# Side-chain swaps in a nanobody against a Vibrio peptidase C-terminal domain protein

The starting design is a nanobody (VHH) modelled against the strands and loops of a Vibrio protein containing a peptidase C-terminal archaeal/bacterial domain.

Target: MKFKIAWLAMAVVLAPNALADQEENIDKESKVAPDSTISNLIVANNLAMKGVEDKDPLLLITSAKLIKLNSVEQKDREKKSEGGTKSTKQERARYDAQTLLEYAEEWSGDNDAYASLIKQVENLSTRGRIGGNAIHSDRVEAGAVDTYVVPFYGREVAEVAVIGDGDTDIDLHIYDHNGNLICEDTDATDTTYCYWVPRFDGDFIITIKNYGSVYNAYDLLTN

Starting nanobody: QVQLQESGGGLVQPGGSLRLSCAASGSILSDAHVGWYRQAPGKQREPVAISLGEDFLRYAEPVKGRFTISRDNAQNKVYLQMNSLKPEDTAVYYCWLLDLDTFERSWGQGTQVTVSS

The two are predicted to dock like this:
Amino acid sequence: MKFKIAWLAMAVVLAPNALADQEENIDKESKVAPDSTISNLIVANNLAMKGVEDKDPLLLITSAKLIKLNSVEQKDREKKSEGGTKSTKQERARYDAQTLLEYAEEWSGDNDAYASLIKQVENLSTRGRIGGNAIHSDRVEAGAVDTYVVPFYGREVAEVAVIGDGDTDIDLHIYDHNGNLICEDTDATDTTYCYWVPRFDGDFIITIKNYGSVYNAYDLLTN
Amino acid sequence: QVQLQESGGGLVQPGGSLRLSCAASGSILSDAHVGWYRQAPGKQREPVAISLGEDFLRYAEPVKGRFTISRDNAQNKVYLQMNSLKPEDTAVYYCWLLDLDTFERSWGQGTQVTVSS
């Protein structure tokens, strides 16, 4: 006859942070990427980078068109920078629509179809929805972290993008007002994008880390 | 591994003052964002004061003008000076740290503050 050892009650150790997880300001059921002004500007930047790399006029013309059709409003934002080392570099011109069309003209040869498309895009009026979508242009020093606090509405898609100058690796992290990590973009690029649906109106902490050895001149895009 | 230890809580009469302290190890405060949160009985944890670096301070509306967050980077400590205390300030107060090299968050174990006659 085998006697079983008496059951030891398993003590459940409750982590001190369990209540904080119940306060996350994100609706995790929303997973569809937006079709938005900000997402279009990310596409435009990718087309510009590939168009310059390949010297491809059609990619550059298409990028310039997207930029003209997706205008944003300048909004100065207060930031806090931590760490980093001052650096200098030859400042690279931003890929604005005018610059991209100049490259397209330079690399189009005698192709009349490209010349016609360049002219059409040159003549477009700058358009886009004014209000809601904002741009803040700044720089983050080599090895530094820039931090912003930005409010977003609950139950609406919130978007944050960072479009860097191409010179360094940039990471994006976003935390809610309770310090929960909501979204991150840590790939090896300096184009980063987060979108989510907050459960309620609130502030979010946005951190932008430059892993490079020179500064990164970036645009912070928010809706 | 970052470790946070709070101290300075206790029982105080309404209108009184307390100073909370948080000792950090495993992280350098000059490379961190820090803050104080509180949790009253039966309620969710809420932010009280956040220091983004040394100069960028945010306070919850109910504590503005009464509470002051500060830090001593040389001693690696964070403080919360609490003045004009009210019974609704009764809570467990937690120290919070975001490490800007690892982007990992850390919480202390908490210190009880009780404001009662």

Numbering is sequential along each chain, not by an antibody scheme. The nanobody's CDR3 lies across target V145, H173, Y175, T207 and K209. CDR1 meets target T147, CDR2 reaches target E78 and K80, and the framework touches target E23, H177 and N178. All structures and binding changes here come from computation, not from laboratory measurement.

Swaps are always in the nanobody, and residues of the other chain are marked as the target's.

1. L98 in CDR3 rests against target Y175. What does L98R do?

Result: It ranks far worse, and the nanobody cannot be placed reliably. A long, charged side chain probably substitutes poorly for leucine against the aromatic ring.

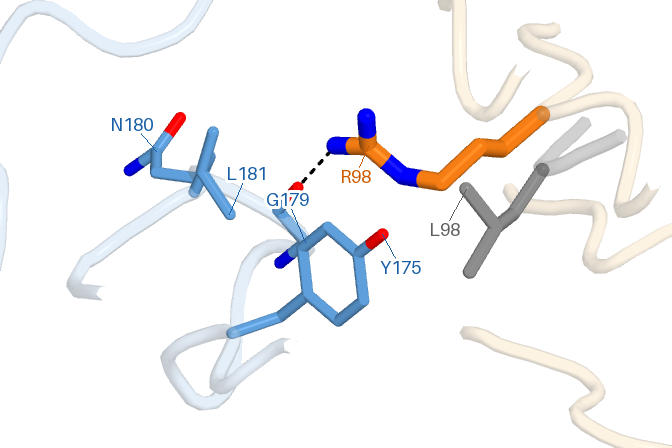
L98R near target Y175, G179 and N180, with the old side chain gray, the new one orange and target residues blue. The close-ups each come from a single predicted structure, whose polar contacts are dashed; a bond that most other predictions lack is treated as absent in the text.

2. D101 in CDR3 forms a salt bridge with target K209. How does D101W fare?

Result: Predicted binding is greatly reduced, with no dependable pose. Either the lost charge pair or the bulky indole could be responsible.

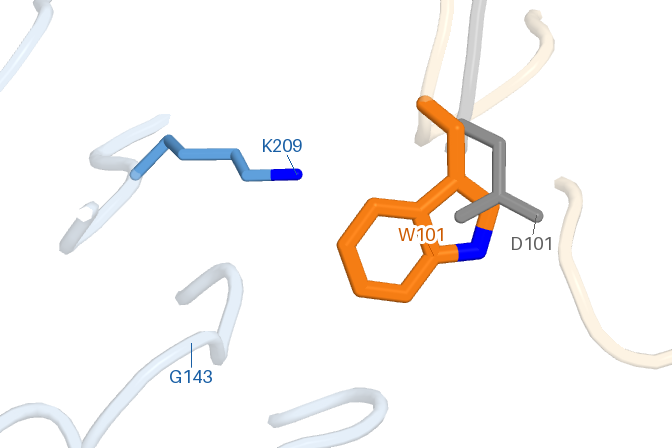
D101W beside target G143 and K209.

3. In CDR2, I50 has no consistent target contact, while D55 pairs with target K80. What follows from I50S+D55G?

Result: The pair is computed to be highly unfavorable, and the docking becomes uncertain. Smaller residues may loosen CDR2, but their effects cannot be separated.

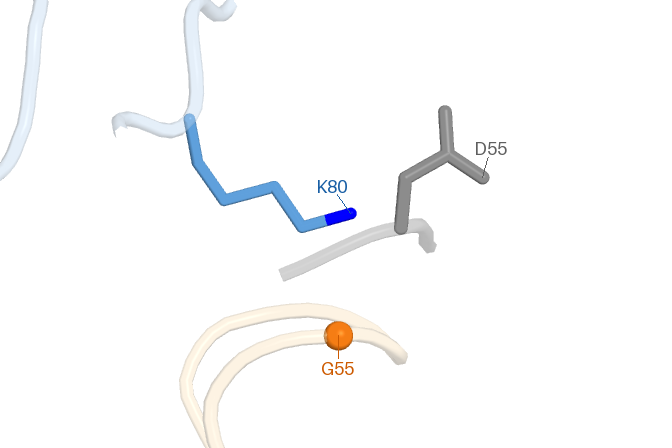
D55G beside target K80.

4. F103 in CDR3 nestles among target V145, H173, T207 and K209, and its backbone hydrogen-bonds to target Y175. What is the effect of F103L?

Result: The swap is predicted to destabilize the complex severely, and no clear arrangement emerges. Leucine is hydrophobic too, but likely cannot cover this patch as a flat ring does.

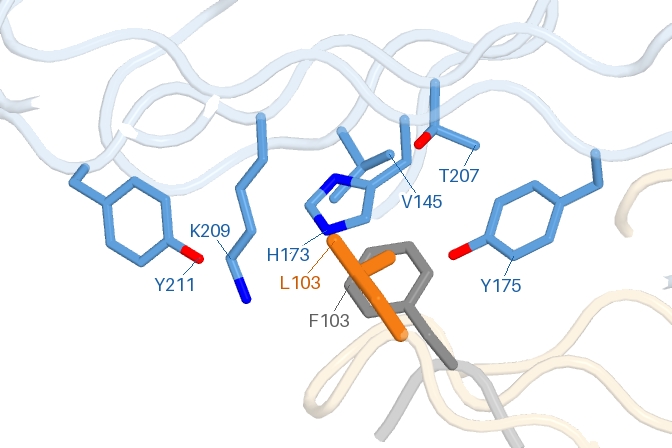
F103L among target V145, H173, Y175, T207 and K209.

5. F56 in CDR2 lies against target E78 and K80, and L98 against target Y175. How does F56L+L98K compare?

Result: It ranks far worse and lacks a trustworthy pose. The positive charge at 98 is a suspect, given trial 1, although neither swap is isolated.

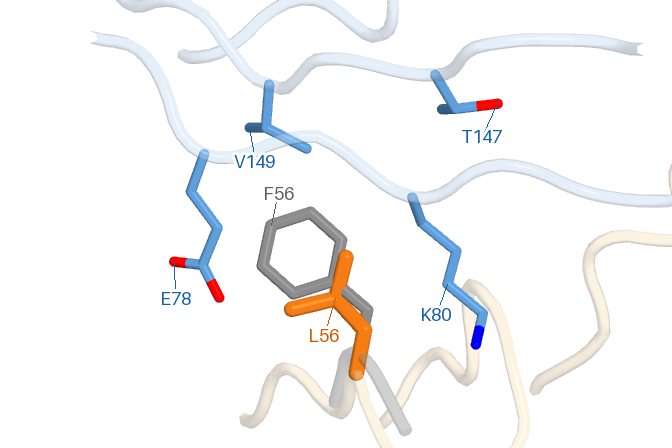
F56L, laid onto the earlier design's pose, near target E78, K80, T147 and V149.

6. R105 in CDR3 leans on target Y175 and N180 and hydrogen-bonds to the backbone of target G179. What happens with R105N?

Result: Predicted binding is improved, and this becomes the working design. N105 keeps the hydrogen bond and gives up the packing. Elsewhere, L52 now meets target K80, F56 target K79, and W107 target N178. The shorter, neutral amide may let the nanobody settle more closely.

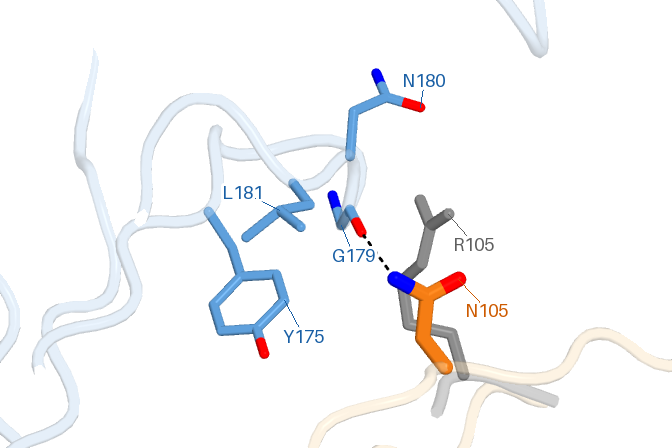
R105N near target Y175, G179 and N180.

7. H33 in CDR1 touches target T147 and hydrogen-bonds to it. What does H33F bring?

Result: The swap is predicted to be strongly deleterious, leaving the binding mode unresolved. Phenylalanine keeps a ring but lacks histidine's nitrogens, so the lost hydrogen bond or the extra size may matter.

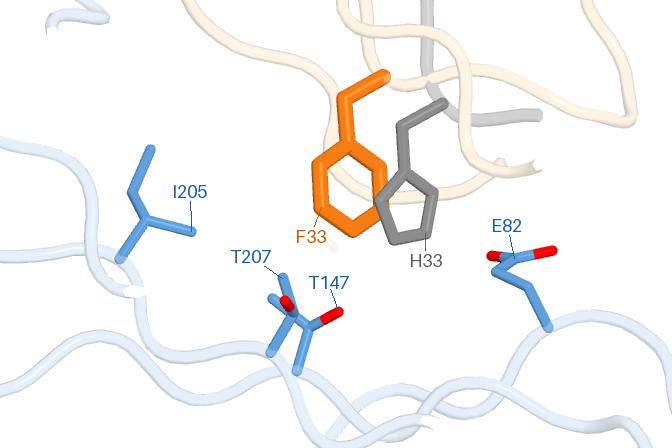
H33F near target E82, T147, I205 and T207.

8. F103 now contacts target V145, H173 and K209, with its backbone bonded to target Y175. How does F103H rank?

Result: Far worse than the working design. H103 touches and hydrogen-bonds to target H173 and Y175 but leaves target V145 and K209. D101 regains its salt bridge to target K209, while L52 and W107 lose their new contacts. Added polar bonds apparently do not repay the lost hydrophobic coverage.

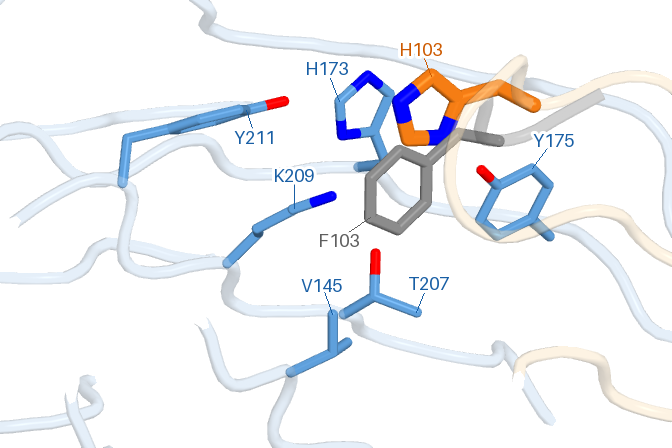
F103H among target V145, H173, Y175 and K209.

9. R58 in CDR2 has no regular partner on the target, and F103 sits on the patch around target V145. What comes of R58F+F103L?

Result: Predicted binding is sharply reduced, and the placement is unreliable. F103L was damaging alone and plausibly accounts for this.

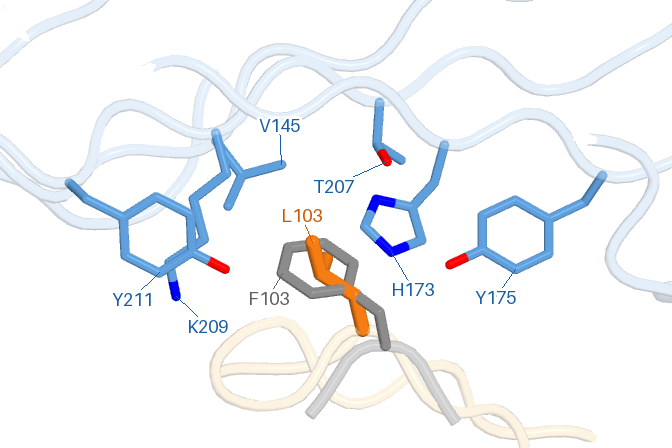
F103L near target V145, H173, Y175 and K209.

10. In CDR2, E54 only grazes target E82, while D55 makes its salt bridge with target K80. What about E54W+D55Y?

Result: Together they are predicted to destabilize the complex greatly, with no settled pose. Two large aromatics may crowd this edge of the interface.

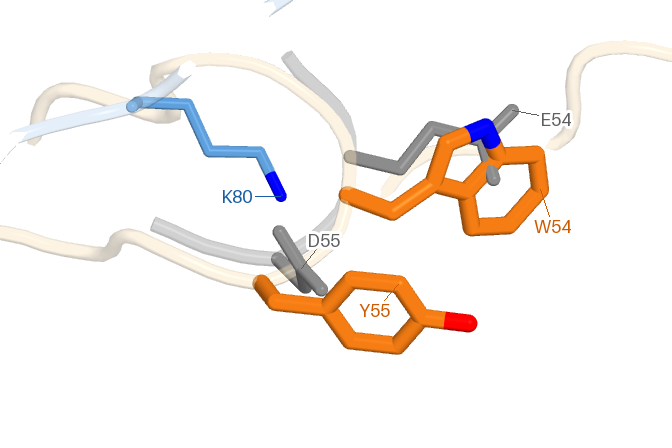
E54W+D55Y beside target K80.

11. D55 pairs with target K80, and F56 lies along target E78, K79 and K80. Where does D55N+F56D land?

Result: It ranks better and joins R105N in the working design. Both new residues merely brush target K80, and L52 loses its contact there. These thinner contacts do not explain the gain, and neither swap can be credited alone.

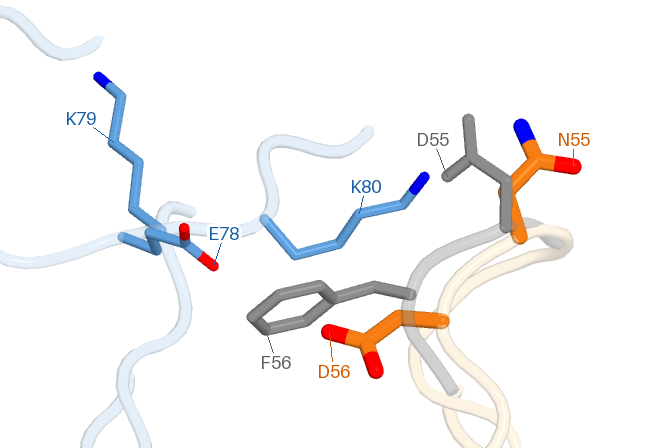
D55N+F56D near target E78, K79 and K80.

12. H33 hydrogen-bonds to target T147, while F103 covers target V145, H173, T207 and K209 and bonds through its backbone to target Y175. What does H33Y+F103P do?

Result: The combination is computed to be very unfavorable, and the complex is poorly defined. Proline removes the aromatic ring and constrains the backbone, while tyrosine may be too large at 33. Either could suffice.

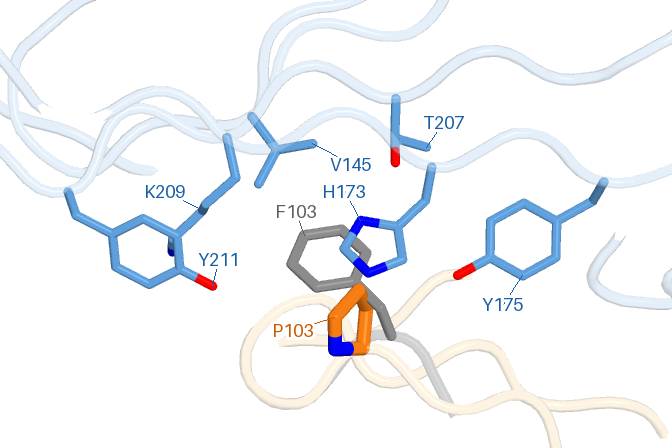
F103P among target V145, H173, Y175, T207 and K209.

13. N55 lightly touches target K80, and L100 in CDR3 presses on target E82 and V145. How does N55K+L100V turn out?

Result: It ranks far worse, with no credible docking. Lysine might repel target K80, and the shorter valine might fall short of leucine's partners.

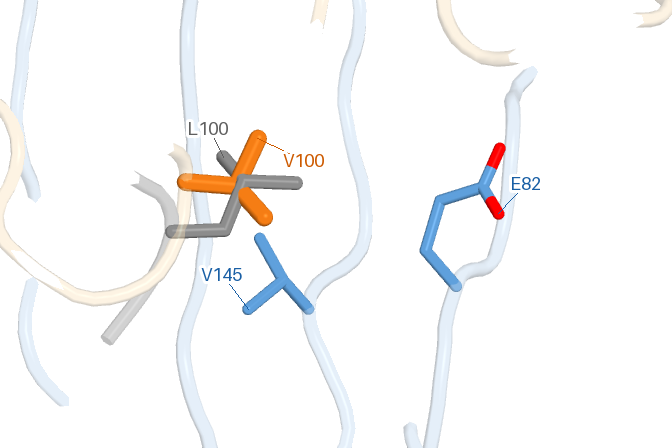
L100V beside target E82 and V145.

14. L98 still rests on target Y175. What is the outcome of L98Q?

Result: This is predicted to be highly deleterious, and the pose is uncertain. Neutral glutamine fares badly just as arginine does, which suggests that the loss of leucine's nonpolar fit matters beyond charge.

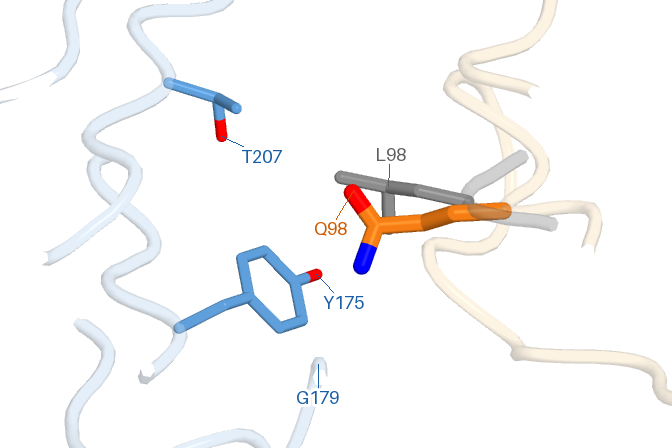
L98Q near target Y175, G179 and T207.

15. S30 in CDR1 makes glancing contact with target E82. What does S30R do?

Result: Predicted binding is essentially unchanged, and the working design keeps serine. R30 also only skims target E82, probably too peripheral for the opposite charges to help.

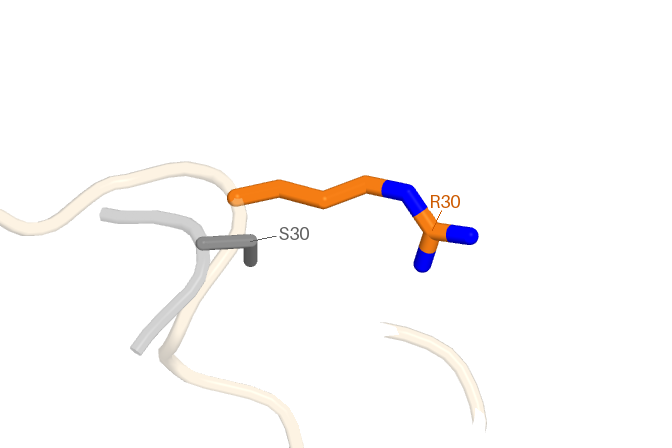
S30R, with no target residue close enough to draw.

The best design is D55N+F56D+R105N. It ranks far better than the start, and its predicted interface is moderately confident.

Final nanobody: QVQLQESGGGLVQPGGSLRLSCAASGSILSDAHVGWYRQAPGKQREPVAISLGENDLRYAEPVKGRFTISRDNAQNKVYLQMNSLKPEDTAVYYCWLLDLDTFENSWGQGTQVTVSS

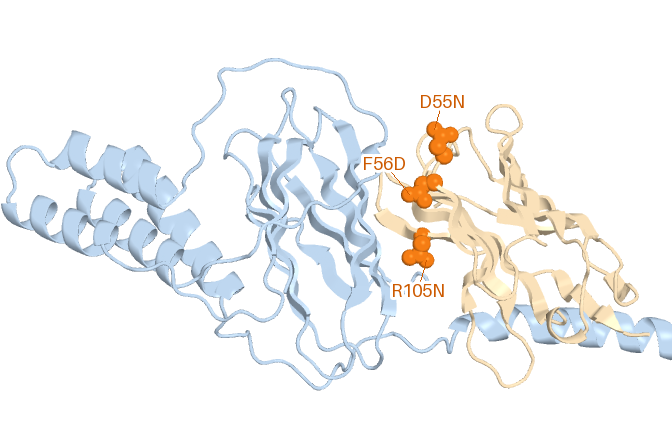
The final complex, with the target pale blue, the nanobody pale orange and the changed side chains as orange spheres.

## What the predictions favor

The predictions favor a hydrophobic CDR3 on the target's strands: phenylalanine at 103 over target V145, H173, T207 and K209, and leucine at 98 on target Y175. Leucine at 100 extends this surface, though it is never changed alone. Around it, they prefer compact polar residues: histidine at 33 for target T147, asparagine at 105 for the backbone of target G179, and aspartate over tryptophan at 101, even though the final model lacks that salt bridge.

Near target K80, N55 with D56 is preferred to the original salt bridge and aromatic contact. The framework also meets the target in the final model, with Y37 and P47 at target N178 and H177, and Q39, Q44, R45, Y94 and W107 around target A18 to E23, but no trial varies these positions.

The swaps to avoid are those that shrink the ring at 103 or make it polar, put a polar or charged residue at 98, or enlarge the ring at 33. Bulky aromatics at 54 and 55 together are also disfavored.